The target was a MarR family transcriptional regulator from Bacillota, with the sequence: MDKTPQFNIEETFCEYLSKYYRGSNNPASSKTLEAVFHVKGSEIRRIVNSLRSKGEPICSDYDGYFYADNQHEINATIAQLTSRIQKIAKARDGLVNRTGKDD

The starting binder was a nanobody, numbered here sequentially along its chain: EVQLVESGGGVVQPGGSLRLSCAASGFSFSDAFMYWYRQAAGIERELIASISLIGITRYVDSVKGRFTISRDNSENTMYLQMNSLRAEDTGLYYCAALVLTGGGGDGGGARDYWGQGTLVTVSS

Folding the sequences together gives this model.
């Protein structure tokens, strides 16, 4: 049976995590979410980024994604994202520094 | 055995109103995202309204302000109130359910269910 089209897969995804995958001890793996929603892992990442941008407390760790049960979990995800931003900025700055050096 | 049974279709003049019902059985209604679709002759079935587990409603632009989806979890029934009906609203109206299951690990799943449809004809 083919999956029913939806107005907003992001809302469905968010409510699904909120109902069935709450807290850091109960994550949904990317494989599980890909199977449930019939999408690839890249689309899961897009959905999560979109929900986070709207303020939904979708957290992640190496085991998968979960809806937050508490602020500590949200803060841990914020710290992970902050660390990624800093690493991206360092890589960008390295390229900028090379360009200035060659001039 | 899962059943979705639509009712309330009929013939109505332009500007009129109808209320469709979808009675559900055989699954946990409160665990289902619910949908109304319609199909006009020669056209693919289109999603026109949805209502989430927590009551968030969505509509296609062509029905916004005229149609209202609702659900009564205590009666296992979804409704579509259709006002200001137009000739282009003529078609077969289906209810559909997306029932999600989960609970940790790799145990998640999704099942789609469809009703048989109820015919709405808007003509003068």
């Amino acid at each position: 049976m083919d999956k029913t089209p939806q107005f907003n897969i992001e809302e469905t995804f968010c409510e699904y995590l909120s109902k069935y995958y709450r807290g850091s001890n109960n994550p949904a793996s990317s494989k599980t979410l890909e199977a449930v929603f019939h999408v690839k892992g890249s689309e899961i990442r897009r959905i999560v980024n979109s929900l986070r941008s709207k303020g939904e407390p979708i957290c992640s760790d190496y085991d998968g994604y979960f809806y937050a049960d508490n602020q500590h979990e949200i803060n841990a995800t914020i710290a992970q994202l902050t660390s990624r931003i800093q690493k991206i900025a360092k890589a960008r700055d390295g390229l900028v520094n090379r360009t200035g050096k060659d001039d | 055995e899962v059943q979705l049974v639509e009712s309330g279709g009929g013939v109505v003049q332009p500007g009129g109103s109808l209320r469709l019902s979808c009675a559900a059985s055989g699954f946990s209604f409160s665990d289902a995202f619910m949908y109304w679709y319609r199909q006009a002759a020669g056209i693919e079935r289109e999603l026109i309204a949805s209502i989430s587990l927590i009551g968030i409603t969505r509509y296609v632009d062509s029905v916004k302000g005229r149609f209202t989806i609702s659900r009564d979890n205590s009666e296992n029934t979804m409704y579509l109130q259709m006002n200001s009906l137009r000739a282009e609203d003529t078609g077969l109206y289906y209810c559909a359910a997306l029932v999600l299951t989960g609970g940790g690990g790799d145990g998640g799943g999704a099942r789609d269910y469809w009703g048989q449809g109820t015919l709405v004809t808007v003509s003068s």

Every structure and every effect on binding below was computed from a model of the interface, and none was measured.

Under the first step's mutations, S50I and L100Y, the predicted affinity fell far below that of the starting design, which remained the baseline. The binder's Ser50, in CDR2, had rested against target Phe7, while Leu100, in CDR3, had lain on target Tyr16 and made a backbone hydrogen bond to Tyr20. The variant could not be placed reliably, so crowding by the larger side chains was only a possible explanation.

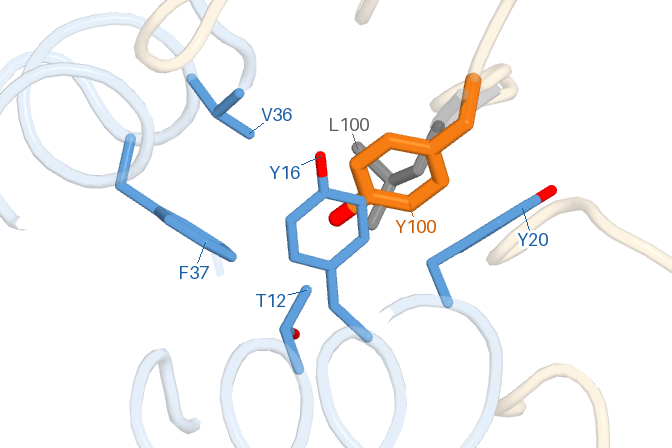
L100Y overlaid on the baseline pose near target Tyr16, Tyr20 and Val36, with the old side chain gray, the new one orange and target residues blue. Dashes in these pictures mark polar contacts in a single prediction; the text follows the consensus of the predictions, so the two can differ.

The G104L and G108F variant looked, in prediction, like a far worse binder than the baseline. Both CDR3 glycines had only grazed the target, Gly104 at Asn26 and Gly108 at Tyr16, Tyr21, Thr32 and Val36. No dependable pose emerged. Glycine occupies little space and permits unusual backbone turns, and the loop may have needed either property.

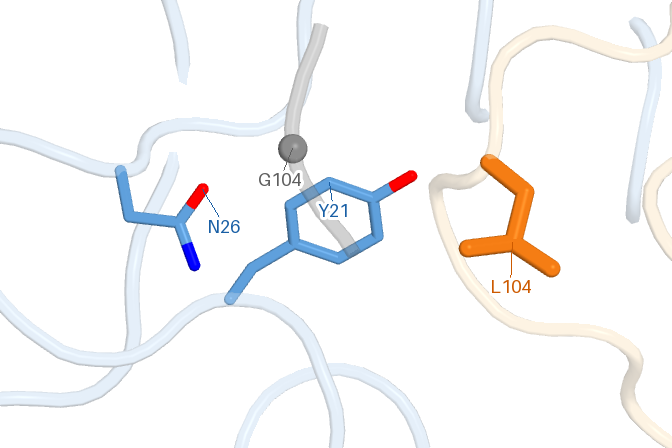
G104L overlaid on the baseline pose, beside target Tyr21 and Asn26.

Set against the baseline, Y35F with G102D was computed to be far worse. The binder's Tyr35, in CDR1, had leaned on target Gln6, and Gly102, in CDR3, had brushed target Tyr16, Tyr20 and Tyr21. The new contacts were uncertain, but a carboxylate stripped of water among those rings would have been costly.

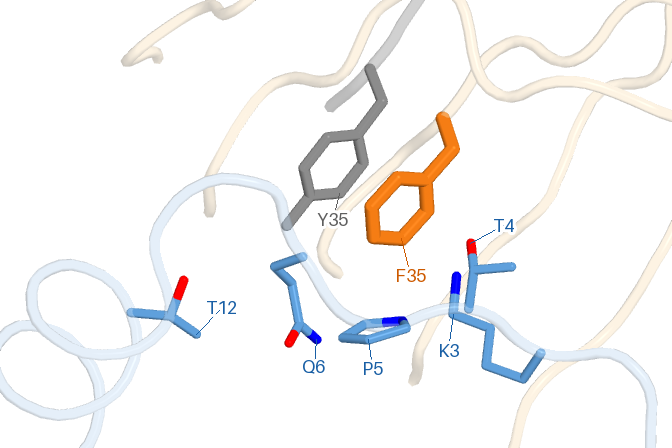
Y35F with target Lys3, Thr4, Pro5, Gln6 and Thr12.

Under L100R and G102P, the modelled affinity dropped steeply, and the binder had no settled position. Arginine brought a charge to the place where leucine had covered target Tyr16, while proline restricted the backbone beside the target's tyrosines. Either could have disturbed this part of CDR3.

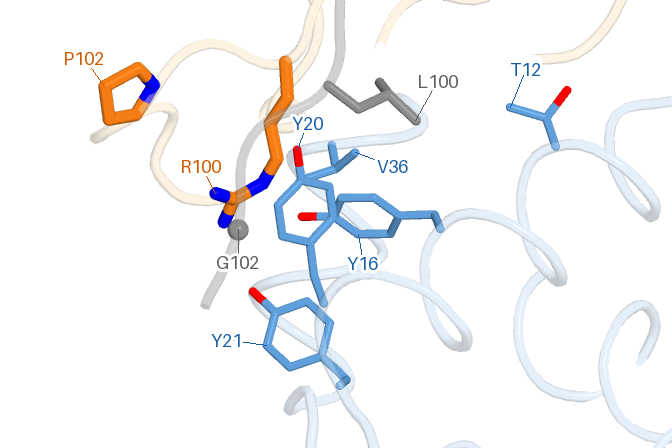
L100R and G102P overlaid on the baseline pose, near target Tyr16, Tyr20 and Tyr21.

The F33K and D106N variant was predicted to be a worse binder than the baseline, though by less than the preceding variants. Phe33, in CDR1, had lain against Thr12 and Glu15 on a target helix, whereas Asp106, in CDR3, had lacked a consistent partner. Lysine might in principle have paired with Glu15, but no trustworthy pose supported such a bridge.

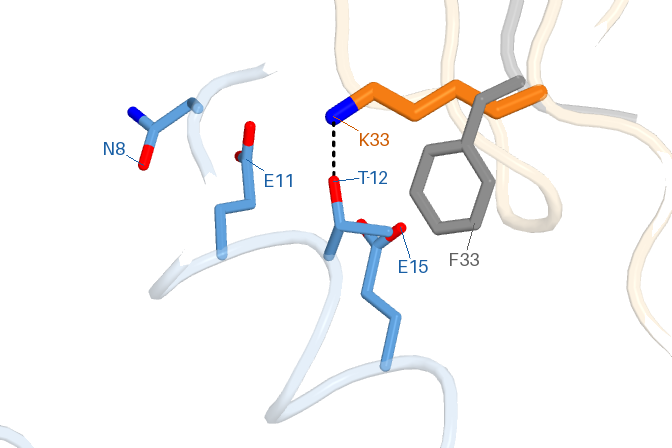
F33K with target Asn8, Glu11, Thr12 and Glu15.

For R58F with G104Q, the computed comparison came out far worse. Arg58, in CDR2, had both touched target Phe7 and formed a salt bridge with Glu11, while Gly104 had merely skimmed target Asn26. Phenylalanine could not supply the charge pair, a plausible cost, although the variant's geometry was unresolved.

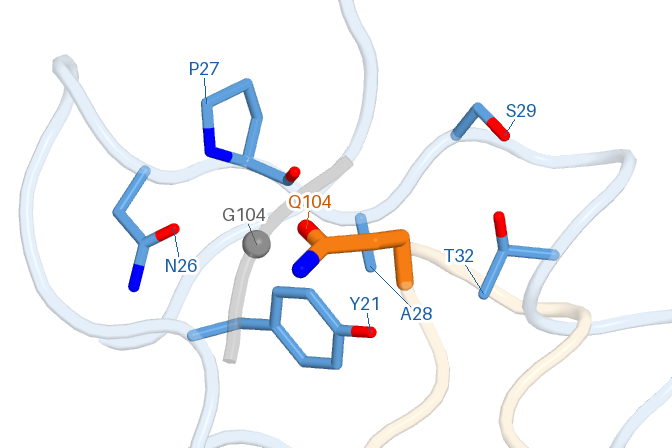
G104Q overlaid on the baseline pose, near target Tyr21, Asn26 and Thr32.

Under F33H and L98H, the expected affinity moved sharply downward. Phe33 had covered target Thr12 and Glu15, and Leu98, in CDR3, had lightly met target Gln6 and Thr12. The histidines could not be located with confidence, but they may have made the surface facing Thr12 too polar.

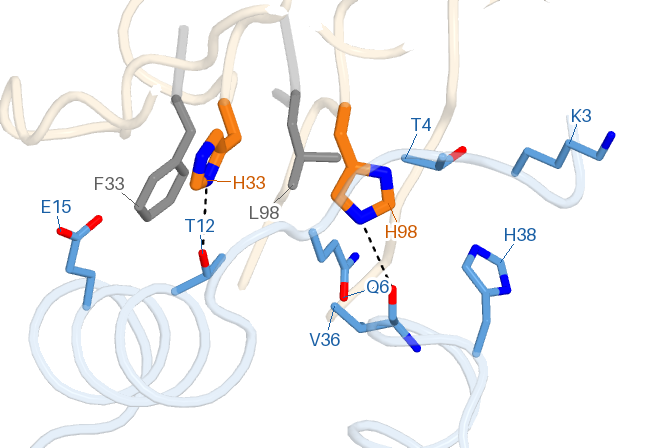
F33H and L98H near target Gln6, Thr12, Glu15 and His38.

The L98N and L100I variant appeared in the model to be a much poorer binder than the baseline, and lacked a reliable pose. Asparagine put an amide where leucine had approached target Gln6 and Thr12. Isoleucine kept position 100 hydrophobic, but its branch nearer the backbone might have spoiled the fit against target Tyr16.

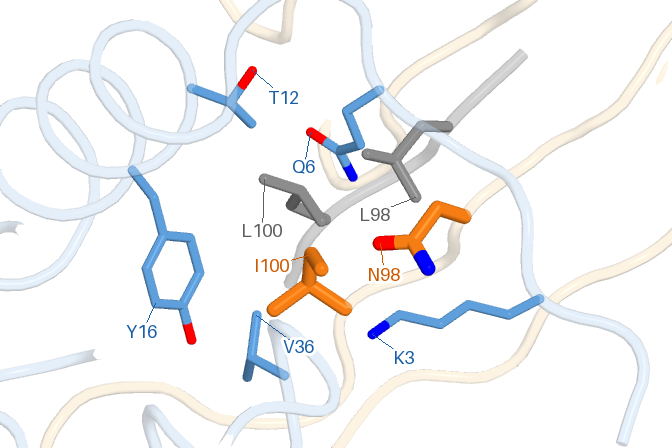
L98N and L100I near target Gln6, Thr12, Tyr16 and Val36.

Relative to the baseline, T101L with G102I gave far worse predicted binding. The binder's Thr101 had made a backbone hydrogen bond to target Tyr16, with Gly102 just reaching the target's three tyrosines. Adjacent bulky side chains may have held the loop away from them, though no firm pose was available to show it.

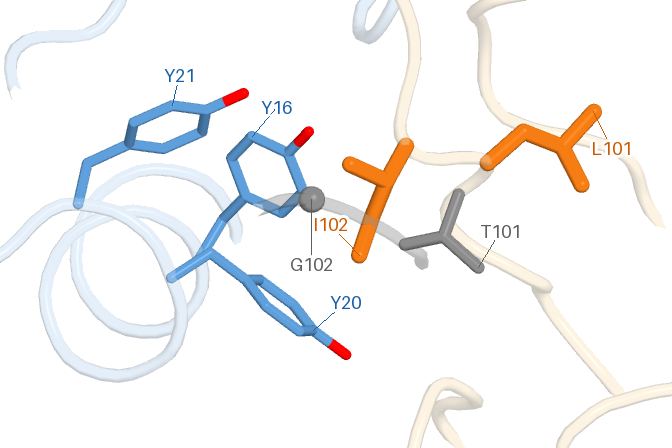
T101L and G102I with target Tyr16, Tyr20 and Tyr21.

Under F33N and I54N, the computed affinity fell a long way, leaving the binder's placement uncertain. Phe33 and the CDR2 residue Ile54 had both pressed against target Glu15. Glutamate has a hydrocarbon stem beneath its charge, and small polar amides were perhaps poor covers for it.

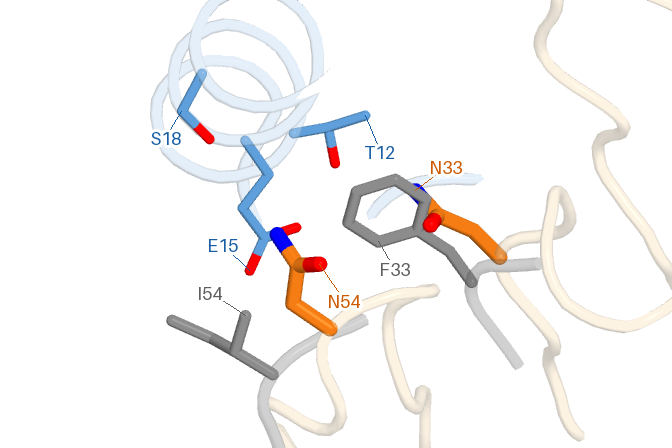
F33N and I54N with target Thr12, Glu15 and Ser18.

The L98Y and D112M variant was modelled as a far weaker binder than the baseline, which was still the starting design. Leu98 had grazed target Gln6 and Thr12, and Asp112, late in CDR3, had rested on target Met1 and Thr4. Larger residues might have crowded the target's N-terminal segment, but their contacts could not be established.

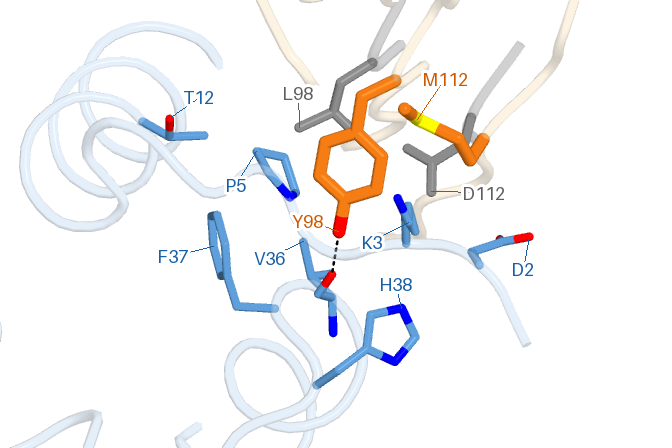
L98Y and D112M near target Asp2, Lys3, Pro5 and Thr12.

Compared with the baseline, F33V with D112S was predicted to bind better, and both mutations were carried forward. Val33 only brushed target Thr12, where phenylalanine had lain against Thr12 and Glu15. Ser112 traded aspartate's contact with target Met1 and Thr4 for a light touch on Asp2 and Lys3, and framework Leu47 lost target Gln6. These thinner contacts did not explain the gain. Valine, unlike the earlier replacements at 33, was nonpolar, but its effect could not be separated from that of the serine.

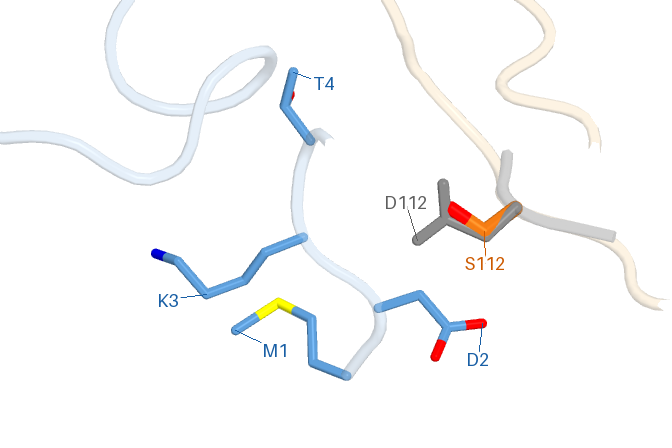
D112S with target Met1, Asp2, Lys3 and Thr4.

Under D31S and I54F, the predicted affinity moved upward, and this variant became the baseline. In CDR1, Ser31 kept aspartate's hydrogen bond to target Tyr20 but gave up its salt bridge with Lys19, and the binder's Ser30 lost a backbone hydrogen bond to that lysine. Phe54 retained the contact with target Glu15, added a backbone hydrogen bond to it and reached Ser18. Broader coverage of the helix by the ring plausibly outweighed the losses, although the step did not isolate it.

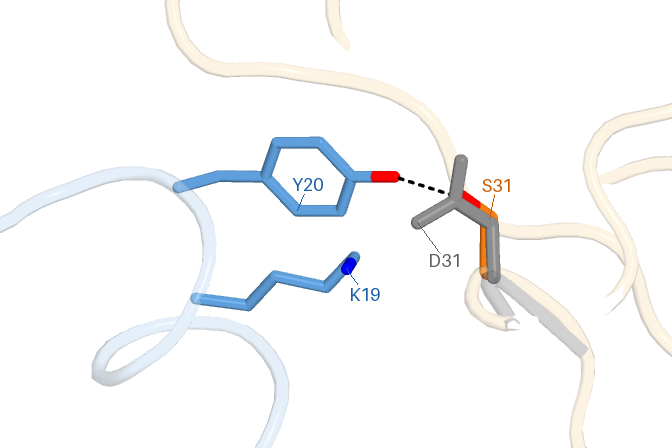
D31S with target Lys19 and Tyr20.

The G102F and G105I variant looked, by computation, like a far worse binder than the new baseline and was dropped. Phe102 settled against target Tyr20 and Tyr21, which glycine had only skimmed, and Ile105 just reached target Thr32 from a previously unengaged CDR3 position. However, the pose shifted. The binder's Leu47 and Ser50 left target Phe7, which met Tyr35 and Leu98 instead. Tyr35 lost a hydrogen bond to the backbone of target Pro5, while framework Tyr37 gained one to that of Gln6. Added local contact may thus have come at the expense of the overall fit.

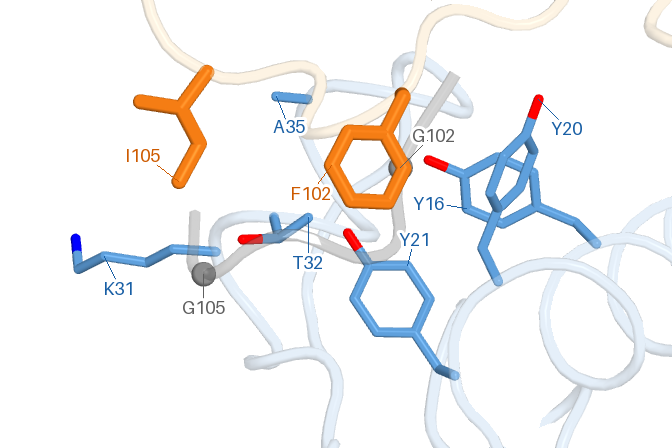
G102F and G105I near target Tyr16, Tyr20, Tyr21 and Thr32.

Set beside the baseline, S50V with I56K was about equivalent in predicted binding and was not kept. In CDR2, Val50 lay against target Phe7 as serine had, and Lys56 against target Glu11 as isoleucine had. The lysine formed no salt bridge, so bringing opposite charges close together offered no evident advantage.

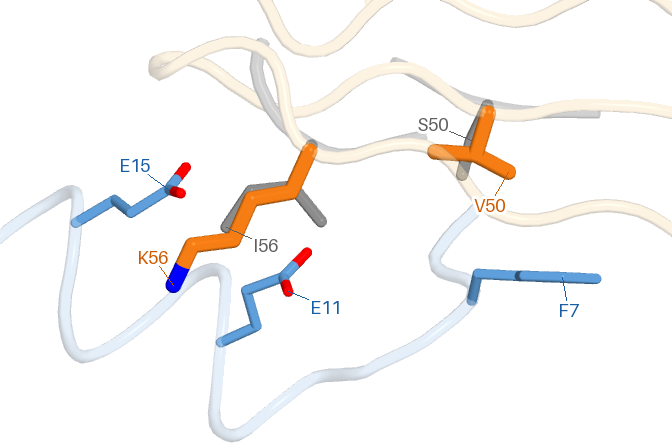
S50V and I56K with target Phe7, Glu11 and Glu15.

Under R58K and G102S, the modelled affinity sank far below the baseline, with no credible pose. Arg58 had touched target Phe7 and Asn8 while pairing with Glu11, and Gly102 had still skimmed the target's tyrosines. Lysine preserved the charge but lacked arginine's flat guanidinium group, and serine reduced the loop's freedom. Either modest change could have been responsible.

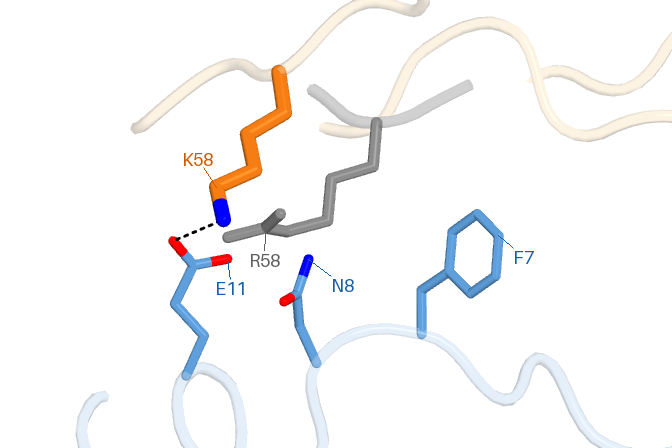
R58K with target Phe7, Asn8 and Glu11.

The S31T and G108F variant was expected to be a far poorer binder than the baseline, and its position was ill defined. Threonine retained a hydroxyl where Ser31 had hydrogen-bonded to target Tyr20, whereas phenylalanine added a ring where Gly108 had grazed target Tyr16, Tyr21, Thr32 and Val36. G108F had now accompanied two large losses, making it the likelier cause.

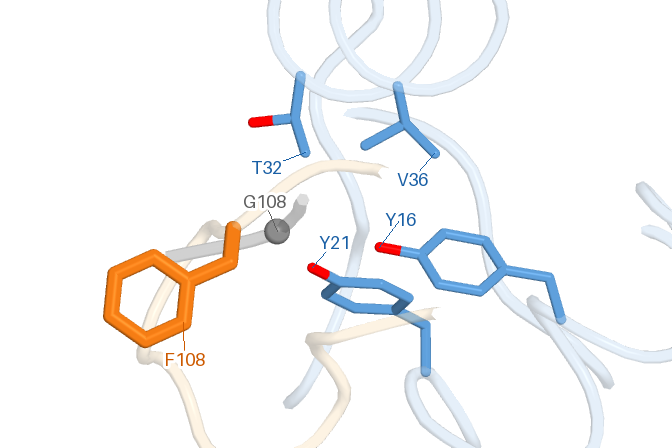
G108F overlaid on the baseline pose, among target Tyr16, Tyr21, Thr32 and Val36.

For G103A with A110V, both in CDR3, computed binding was far worse than for the baseline. Ala103 kept glycine's backbone hydrogen bond to target Tyr21 and also leaned on that residue, while Val110 met target Val36 as alanine had. Elsewhere, the binder's Leu98 gained target Phe7 and Leu100 gained Thr12, but Leu47 and Ser50 lost Phe7, and Tyr35 lost its bond to the target's Pro5 backbone. The same losses had followed G102F and G105I, suggesting that extra bulk in CDR3 could unsettle distant contacts.

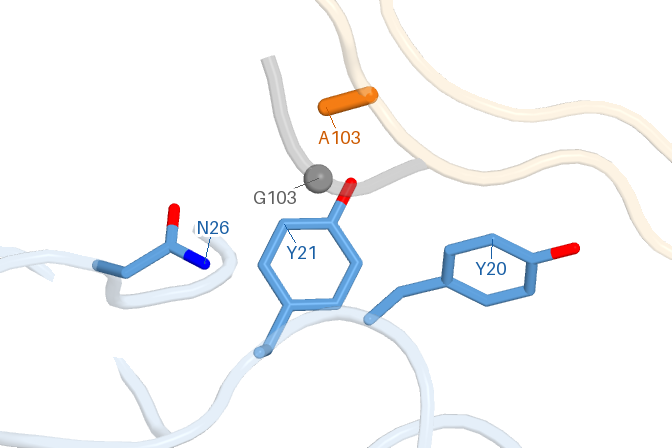
G103A with target Tyr20, Tyr21 and Asn26.

Under S31D and Y35G, the predicted affinity rose, and both mutations were kept. The restored Asp31 regained its salt bridge with target Lys19 and rested against Tyr20 while preserving the hydrogen bond there, and Ser30 recovered its backbone bond to Lys19. Tyr35 had touched target Pro5 and Gln6 and bonded to the Pro5 backbone, whereas Gly35 only grazed Phe7. The binder's Val33 now met target Phe7 and Tyr37 bonded to the Gln6 backbone, while Arg58 and Val60 left Phe7 and Leu98 left Thr4. Removing the ring may have let the target's N-terminal segment settle differently, but the restored charge pair could also have contributed.

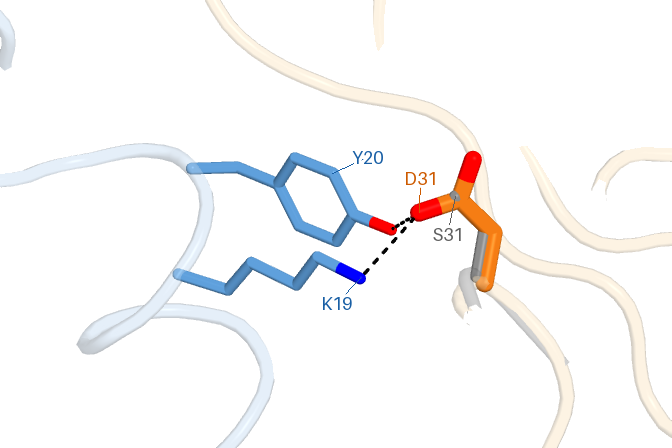
S31D with target Lys19 and Tyr20.

This variant was the best overall, with a confidently modelled interface and far better predicted binding than the start. It differed from the start by F33V, Y35G, I54F and D112S, giving the sequence: EVQLVESGGGVVQPGGSLRLSCAASGFSFSDAVMGWYRQAAGIERELIASISLFGITRYVDSVKGRFTISRDNSENTMYLQMNSLRAEDTGLYYCAALVLTGGGGDGGGARSYWGQGTLVTVSS

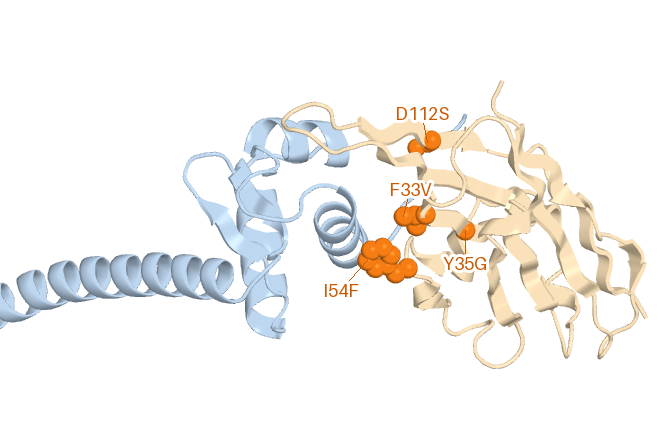
The whole final complex, with the target pale blue, the binder pale orange and the side chains that differ from the start as orange spheres.

Along the target helix from Glu11 to Tyr20, the predictions favored complementary charges flanking nonpolar cover. The binder's Arg58 paired with Glu11, beside Ile56, and Asp31 paired with Lys19, although serine at 31 also appeared in an improved design. Between them, Ser52, Leu53 and an aromatic Phe54 all hydrogen-bonded to target Glu15, the latter two through backbone bonds.

Opposite the target's N-terminal segment, the predictions favored small side chains: valine at 33, glycine at 35 and serine at 112. Target Phe7 lay among the binder's Val33, Leu47, Ser50 and Leu98, and Pro5 against Tyr37, Ala96, Ser112 and Trp114, while framework Glu44 paired with target Lys3.

In CDR3, they favored leucine at 100 against target Tyr16, alanine at 110 against Val36, and a glycine-rich loop with backbone bonds from Thr101 to Tyr16 and from Gly103 to Tyr21. They weighed against enlarging the glycines, especially 102 and 108, against replacing Arg58, Leu98 or Leu100, and against polar residues at 33. Because every step combined two mutations, these preferences were inferences, firmest where different pairings gave the same result.